Student: The target is a cupin domain-containing protein from Burkholderia: MNGKIVTGSIHHANNFKPLTVEEGGWQTLKGNPATQVHDFVNNGTMWCALSTWEACAIRETINNYSSIQVLEGDLTITHGDEVIELTAGGLAFFTPGMEVVFEVKTHMREVFTVFGEFNA

The starting nanobody, numbered sequentially along its chain, is: QVQLQESGGGLVQPGGSLRLSCAASGLISKINYMSWYRQAPGKERELVATTFSDDGSIQYADSVKGRFTISRDNAKNTVSLQMNSLKPEDTAVYYCNLLAREDDKSKDYWGQGTQVTVSS

Backbone model:
């Protein structure tokens, strides 16, 4: 795998596995936030994947430089006194140390990338 | 500006009880989460209990289920945490949090914390 191009598509539709609140490091404010994830790359220093979410609200401490792009649905992001609403095509970028609330009102699908060590 | 003031912390023996209270002052959105978090030395701050004003839903951390009860008084904008059967591992600074969920800024408010110490 090293030294080869790894590819994927945001339209990928199968081979999703659950990621639990414990694995994601989330503190649940509402709902039952168990996301479904399809990895494109997960090698200990870069994690890029699709994820899908049902209605929920979580608080998370961001431990890595990371990005998300919303592919469908809605996502509300709260950080301090900032409230950002994203819909399809929306991008957000995070740095370590941010405490963030994510809210999904109905359903959301995203592609995300996380850099650096990200295990508990 | 919303301000949060915790009270009710202190020193208690294992098996004892404490009741924490948090009063919110200022212009409070009708739709909000009021929550208790705690932080023990050397640990990340963790959610203990949260209640959502809109539908009354409640979430507890697994470690406190059956021992702690969150309650709120919407008329007084007060949230309380009844802590029973206290254990040494409950020792932490306890923080009140209000997460406002209406159309305005300054959405994530924190209290200054109140110390709870469970020690024989």
């Amino acid at each position: 795998m090293n030294g080869k191009i790894v590819t994927g598509s945001i339209h990928h539709a199968n081979n999703f596995k659950p990621l639990t609140v414990e694995e994601g490091g989330w503190q649940t404010l509402k709902g039952n936030p168990a996301t479904q994830v399809h990895d494109f790359v997960n090698n200990g220093t870069m994690w890029c994947a699709l994820s899908t979410w049902e209605a929920c609200a979580i608080r998370e401490t961001i431990n890595n430089y990371s990005s998300i792009q919303v592919l469908e649905g809605d996502l509300t992001i709260t950080h301090g006194d900032e409230v950002i609403e994203l819909t399809a095509g929306g991008l957000a970028f995070f740095t370590p140390g941010m405490e963030v609330v994510f809210e999904v009102k109905t359903h959301m699908r995203e592609v995300f990338t996380v850099f650096g060590e990200f295990n508990a | 500006q919303v301000q949060l003031q915790e009270s009710g912390g202190g020193l208690v023996q294992p098996g004892g009880s404490l009741r924490l209270s948090c009063a919110a002052s200022g212009l409070i959105s009708k739709i909000n989460y009021m929550s208790w978090y705690r932080q023990a030395p050397g640990k990340e701050r963790e959610l203990v209990a949260t209640t959502f004003s809109d539908d009354g839903s409640i979430q507890y951390a697994d470690s406190v289920k059956g021992r702690f009860t969150i309650s709120r008084d919407n008329a007084k904008n007060t949230v309380s945490l009844q802590m029973n059967s206290l254990k040494p591992e409950d020792t932490a600074v306890y923080y009140c949090n209000l997460l406002a969920r209406e159309d305005d800024k300054s959405k994530d408010y924190w209290g200054q914390g109140t110390q709870v110490t469970v020690s024989s």

Tutor: Every structure and outcome here comes from a computer prediction, and none from a laboratory measurement.

Student: What does Phe52→Trp/Arg101→Lys/Asp104→Val/Asp108→Tyr do to the nanobody?

Tutor: It ranks far lower than the start, and the model cannot place it reliably. In the starting design, CDR3's Arg101 hydrogen-bonds to target Thr78 and forms a salt bridge with target Glu103, while Asp108 pairs with target Arg59. Disturbing these charged contacts may be costly, but no single substitution can be blamed.

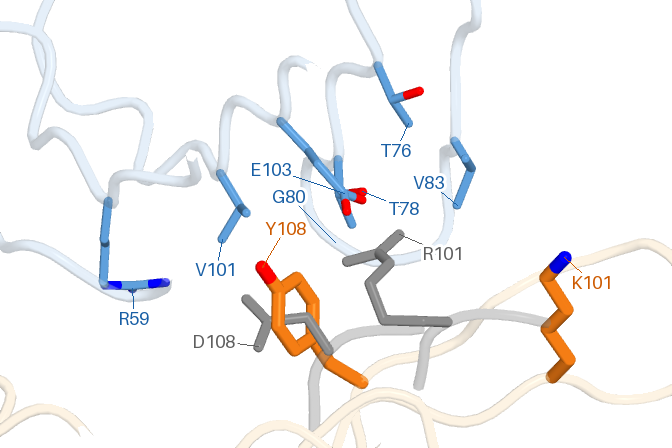
Asp108→Tyr and Arg101→Lys near target Arg59, Thr78 and Glu103, with old side chains gray, new ones orange and target residues blue. The close-ups each come from a single predicted structure, whose polar contacts are dashed; the description keeps to bonds found in a majority of the models.

Student: And Phe52→Ala/Asp104→Lys/Lys105→Arg/Ser106→Ala?

Tutor: Predicted binding is greatly improved, making this the best design so far. Lys104 and Ala106 form backbone-to-backbone hydrogen bonds with target Val83 and Asp81, which their predecessors only grazed. In CDR2, Ala52 gives up most of the phenylalanine's contact with target Lys30, and Asp54 gains a salt bridge to that lysine. CDR3 seems to settle along the target's backbone, though the substitutions share the credit.

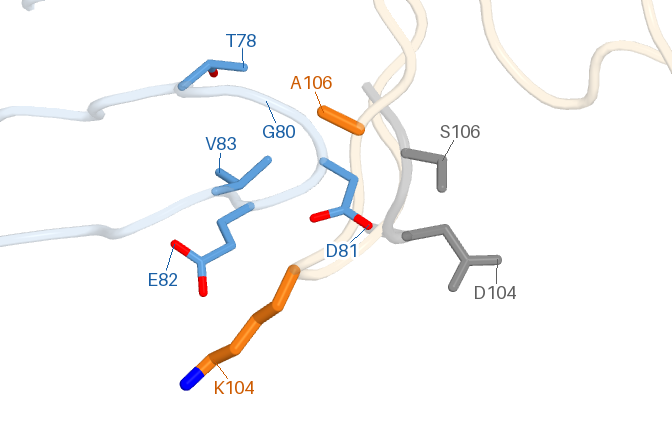
Ser106→Ala and Asp104→Lys beside target Asp81, Glu82 and Val83.

Student: Building on that, what about Tyr33→Phe/Arg101→Asn/Asp103→Glu/Lys107→Ile?

Tutor: Predicted affinity decreases sharply. In CDR1, Phe33 still lies against target Leu29 and Lys30 but lacks the hydroxyl that bonded to target Glu103. Asn101 loses the arginine's contacts, and the new CDR3 backbone bonds disappear. With target Glu103 losing those partners and the loop loosening, the damage probably has several sources.

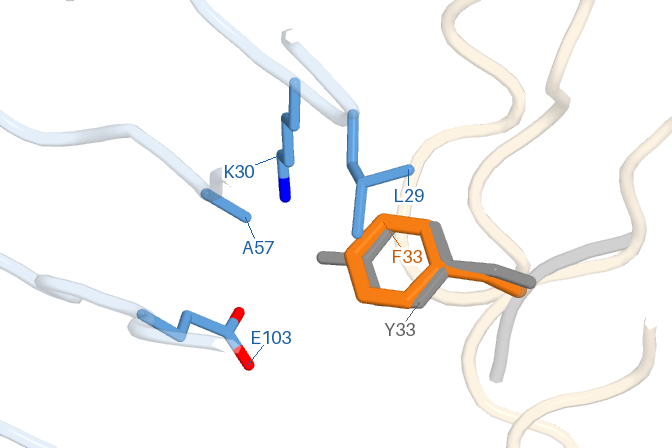
Tyr33→Phe among target Leu29, Lys30, Ala57 and Glu103.

Student: How does Tyr33→His/Asp54→Glu fare?

Tutor: The model finds it much less likely to bind and offers no dependable complex. Histidine has a smaller, more polar ring, which may cover target Leu29 less well than tyrosine. Glutamate keeps the negative charge that paired with target Lys30, but the two effects cannot be separated here.

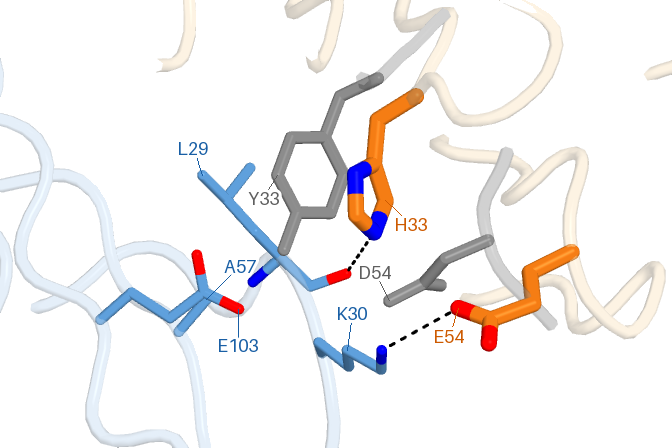
Tyr33→His and Asp54→Glu near target Leu29, Lys30 and Glu103.

Student: What happens with Asp103→Gly/Lys107→Gly?

Tutor: It ranks higher and becomes the best design so far. The old CDR3 residues only brushed target Val83 and Asp81, and the glycines only brush target Val83 and Gly80, so contacts do not explain the gain. Glycine may let the loop bend more comfortably around its backbone bonds.

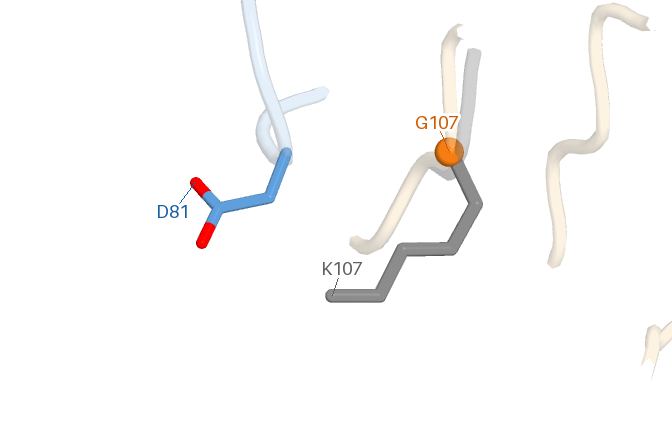
Lys107→Gly next to target Asp81.

Student: With the glycines in, what about Ala52→Gln/Ser57→Gln/Leu99→Arg/Arg101→Lys?

Tutor: Predicted binding is heavily reduced, with no trustworthy placement. CDR3's Leu99 rested against target Val101, and arginine would put a charge on that hydrophobic spot, near the positive target Arg59. That is a plausible cause, although Arg101's contacts are also at stake and both glutamines add bulk near target Lys30.

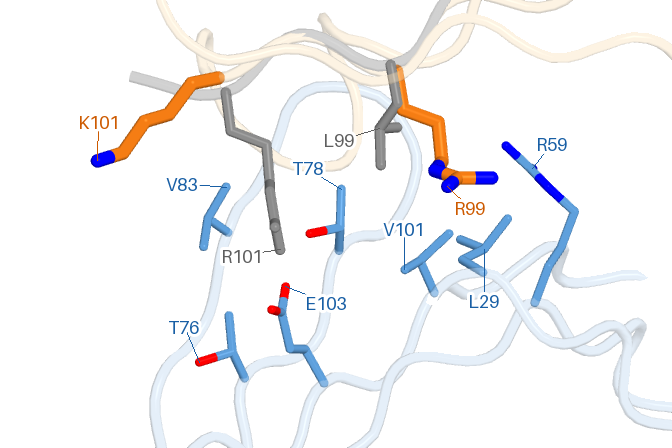
Arg101→Lys and Leu99→Arg, laid onto the earlier design's pose, near target Arg59, Thr78, Val101 and Glu103.

Student: And Tyr33→Ser/Asp55→Asn/Arg105→Tyr/Asp108→Glu?

Tutor: This design ranks far lower, and its position on the target is uncertain. Serine removes the ring that covered target Leu29 and Lys30. Glu108 keeps its charge but is longer, which may spoil the pairing with target Arg59. Asp55 and Arg105 made only light contact, so they are weaker suspects.

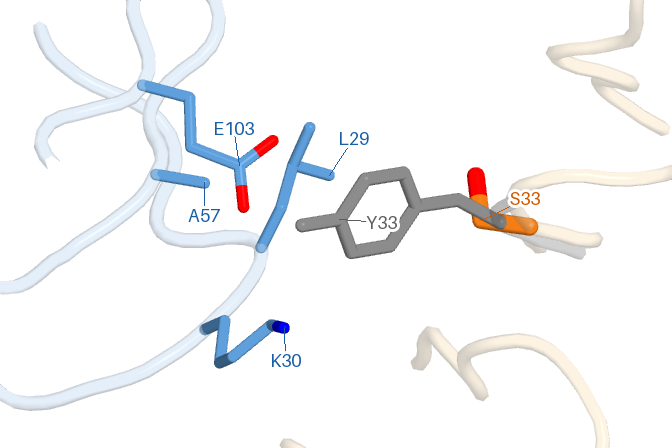
Tyr33→Ser, laid onto the earlier design's pose, near target Leu29, Lys30 and Glu103.

Student: What comes of Arg101→Leu/Gly107→Lys?

Tutor: Predicted affinity is lower. Leucine only skims target Thr78 and Val83, giving up the arginine's hydrogen bond and its salt bridge to target Glu103. Lys107 finds no lasting partner and undoes a glycine substitution, and Asp108 now sits near the like-charged target Glu99. Either substitution could contribute.

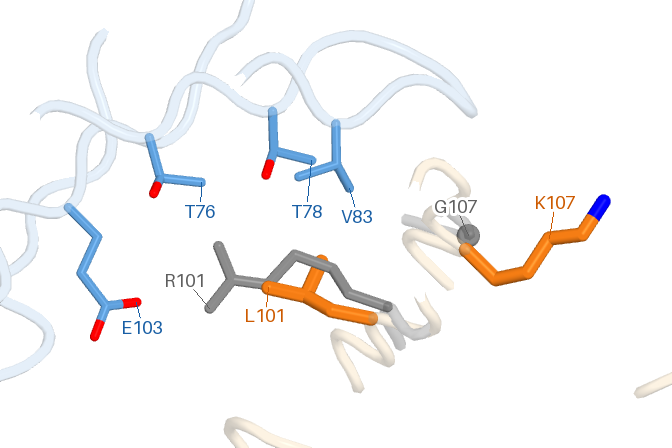
Arg101→Leu and Gly107→Lys with target Thr78, Val83 and Glu103.

Student: How about Asn32→Lys/Arg101→Thr?

Tutor: Predicted affinity increases, and this is now the best design so far. In CDR1, Asn32 had no stable contact, but Lys32 takes over the salt bridge to target Glu103. Thr101 keeps contact with target Val83, and Arg105 settles against target Asp81, although Tyr33 loses its hydrogen bond and its contact with target Lys30. I infer that target Glu103 favors a positive partner, which either loop can supply.

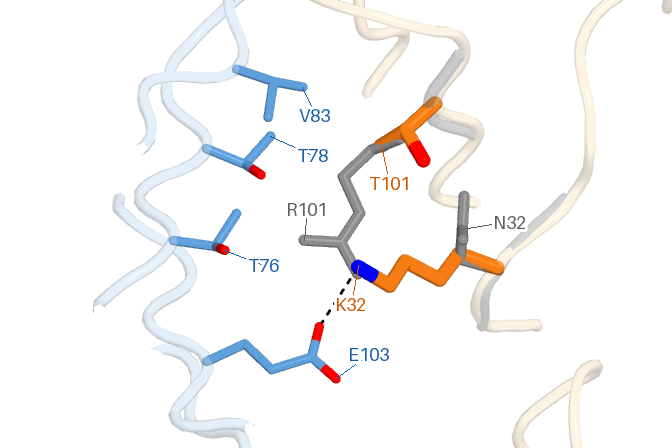
Arg101→Thr and Asn32→Lys near target Thr78, Val83 and Glu103.

Student: From there, what does Gln59→Tyr/Asn97→Asp/Lys104→Tyr/Asp108→Trp do?

Tutor: It ranks much lower, despite some new contacts. Asp97 turns a hydrogen bond with target Arg59 into a salt bridge, and Trp108 spreads over target Arg59, Thr78, Gly80 and Val101. But Asp108's salt bridge is gone, and CDR2's Tyr59 touches only target Thr28, where glutamine also met Leu29 and Lys30 and bonded to Gly31's backbone. Framework Leu47 leaves target Leu29 too. The added bulk may unseat the rest of the interface.

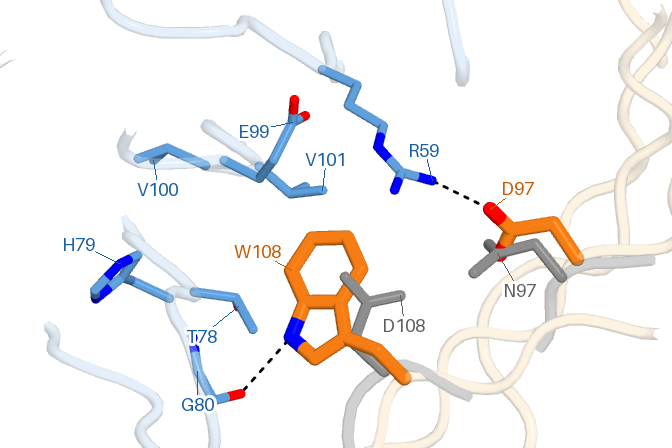
Asp108→Trp and Asn97→Asp near target Arg59, Thr78, Gly80 and Val101.

Student: And Tyr33→Arg/Asn97→Leu?

Tutor: By the model it is far less likely to bind, and no convincing complex emerges. Arginine replaces the aromatic ring on target Leu29 with a charged chain, while leucine's side chain cannot accept a hydrogen bond from target Arg59 as Asn97 did. Each looks mismatched to its neighbor.

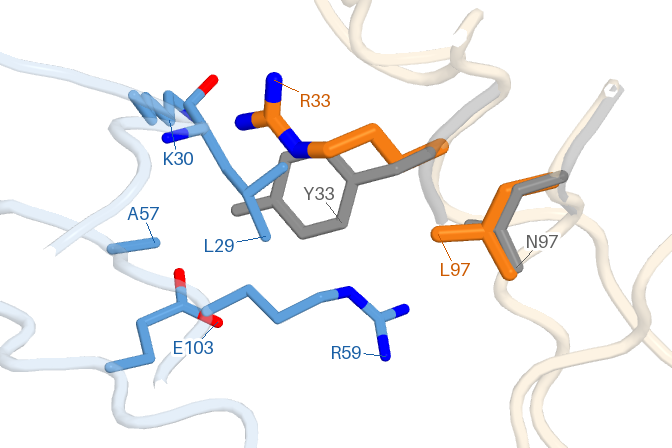
Tyr33→Arg and Asn97→Leu, laid onto the earlier design's pose, near target Leu29 and Arg59.

Student: What about Asp54→Glu/Asn97→Ser/Thr101→Ala/Lys104→Phe?

Tutor: Predicted binding is strongly reduced. The shorter Ser97 loses the hydrogen bond to target Arg59, and Ala101 hardly reaches target Val83. Phe104 keeps its backbone bond, and Glu54 keeps the bridge to target Lys30, though it approaches the like-charged target Glu103. The shortened side chains are reasonable suspects, but neither is tested alone.

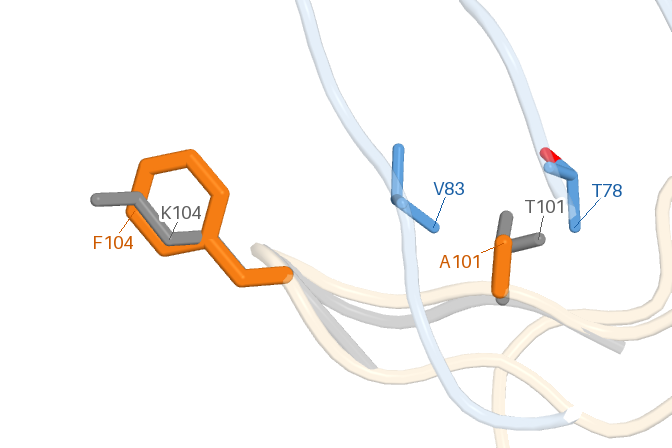
Lys104→Phe and Thr101→Ala beside target Thr78 and Val83.

Student: How does Lys32→His/Asp54→Gln/Ala106→Met/Asp108→Thr do?

Tutor: Predicted affinity falls steeply, and the model cannot settle on a binding arrangement. Mostly or wholly neutral residues replace the charges that paired with target Glu103, Lys30 and Arg59. Methionine may also crowd the place where Ala106 sat against target Asp81.

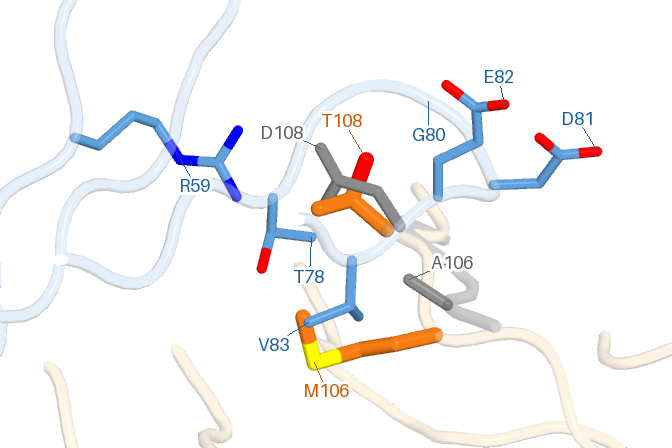
Ala106→Met and Asp108→Thr, laid onto the earlier design's pose, near target Arg59 and Asp81.

Student: And Tyr33→Phe/Ser53→Thr/Asp54→Glu/Ile58→Thr?

Tutor: Predicted binding is essentially unchanged, so the best design so far stays. Phe33 covers target Leu29 and also reaches Lys30 and Ala57, Glu54 keeps the bridge to target Lys30, and binder positions 53 and 58 make no lasting contact before or after. Tyr33's hydroxyl was no longer bonding to target Glu103, which may be why it seems dispensable here.

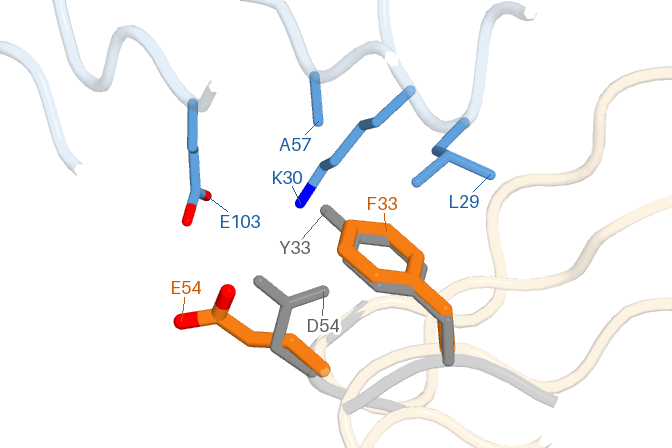
Tyr33→Phe and Asp54→Glu near target Leu29, Lys30, Ala57 and Glu103.

Student: What is the effect of Leu99→Val/Gly103→Leu/Ala106→Arg/Asp108→Tyr?

Tutor: The design ranks far lower, with no reliable placement. Valine may be too short to reach target Val101, and tyrosine cannot form the salt bridge to target Arg59. Arg106 might seem suited to target Asp81, but alanine held that residue through its backbone and close contact, which a long side chain could disturb.

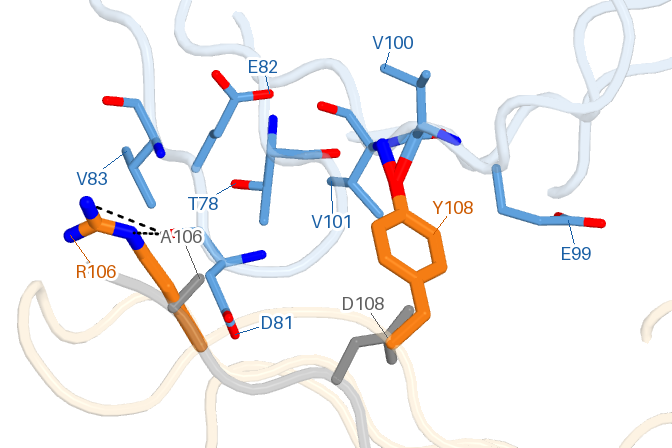
Ala106→Arg and Asp108→Tyr near target Thr78, Asp81, Glu99 and Val101.

Student: What about Ser35→Thr/Asp55→Thr/Leu99→Tyr/Ala106→Pro?

Tutor: It is much less likely to bind, by the model, and its docking is again uncertain. Proline lacks a backbone NH and restricts the loop, so it could break the pairing with target Asp81. Tyr99 may be too large beside target Val101, and Thr55 removes a charge that by now pairs with target Lys30.

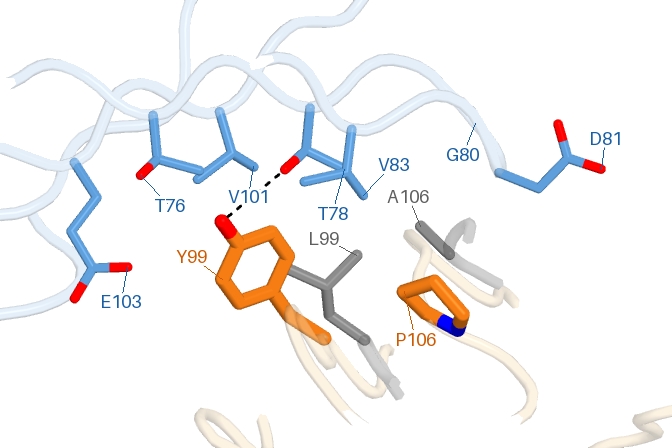
Ala106→Pro and Leu99→Tyr near target Thr78, Asp81 and Val101.

Student: And Asp55→Glu/Asp108→Trp?

Tutor: Predicted affinity is far lower. Glu55 preserves the bridge to target Lys30, which points suspicion at Trp108. It lies against target Thr78, Gly80 and Val101 and bonds to Gly80's backbone, but target Arg59 loses its links to both Asp108 and Asn97. Framework Arg45 also parts from target Glu99, and Leu47 from target Leu29. The large ring seems to gain local contact at its neighbors' expense.

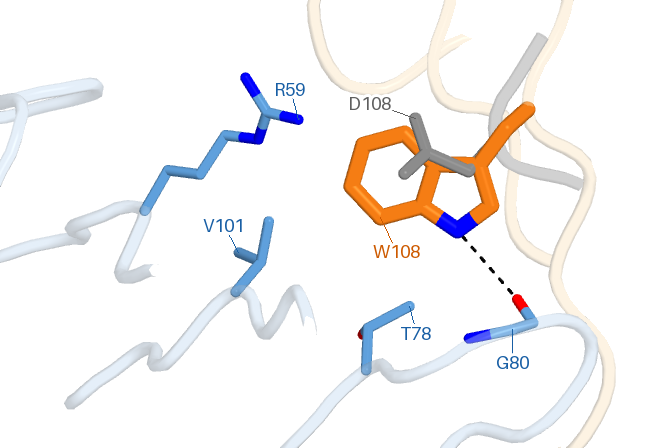
Asp108→Trp among target Arg59, Thr78, Gly80 and Val101.

Student: How does Ile31→Asn/Lys32→Asn/Thr101→Phe/Ala106→Ser fare?

Tutor: It ranks lower. Phe101 adds contact with target Thr78, and Ser106 keeps the backbone bond to target Asp81 while adding a hydrogen bond to Gly80. However, Asn32 abandons the salt bridge to target Glu103, and the binder's Arg45, Leu47 and Asp55 lose contacts too. Those losses apparently outweigh the gains.

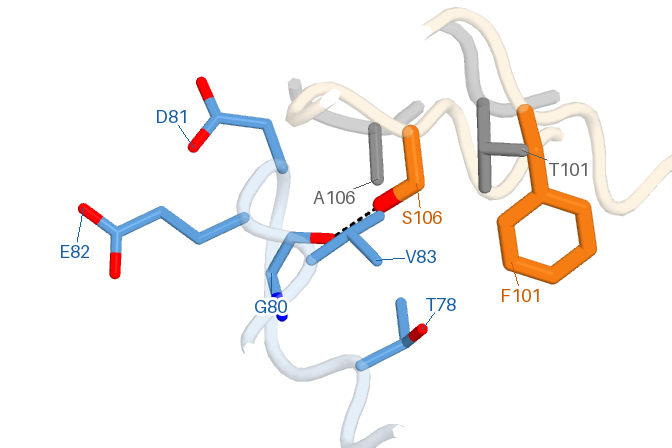
Ala106→Ser and Thr101→Phe near target Thr78, Gly80, Asp81 and Val83.

Student: Which design is best overall?

Tutor: The one carrying Asn32→Lys/Phe52→Ala/Arg101→Thr/Asp103→Gly/Asp104→Lys/Lys105→Arg/Ser106→Ala/Lys107→Gly. It ranks far higher than the start, and its predicted interface is confident.

Its sequence is: QVQLQESGGGLVQPGGSLRLSCAASGLISKIKYMSWYRQAPGKERELVATTASDDGSIQYADSVKGRFTISRDNAKNTVSLQMNSLKPEDTAVYYCNLLATEGKRAGDYWGQGTQVTVSS

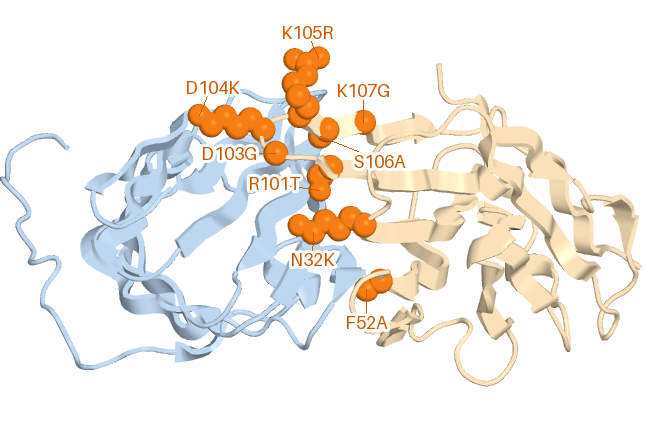
The whole final complex, with the target pale blue, the binder pale orange and side chains that differ from the start as orange spheres.

Student: So what does this target want from a binder?

Tutor: The predictions favor matched charges: binder Lys32 for target Glu103, acidic residues at 54 and 55 for target Lys30, framework Arg45 for target Glu99, and Asp108 for target Arg59, supported by hydrogen bonds from Asn97 and Tyr37. They favor covering target Leu29 with the binder's Tyr33 or Phe33, Leu47, Thr50 and Gln59, and meeting target Val101 with Leu99.

In CDR3, they favor backbone bonds from positions 104 and 106 to target Val83 and Asp81, with a small residue at 106, glycines at 103 and 107, Thr101 against target Val83 and Arg105 paired with target Asp81.

They disfavor leaving target Glu103 without a positive partner, replacing Asp108, Asn97 or Leu99, putting histidine, serine or arginine at 33, and placing bulk or proline at 106. Because substitutions always came in groups, these single-position preferences remain inferences.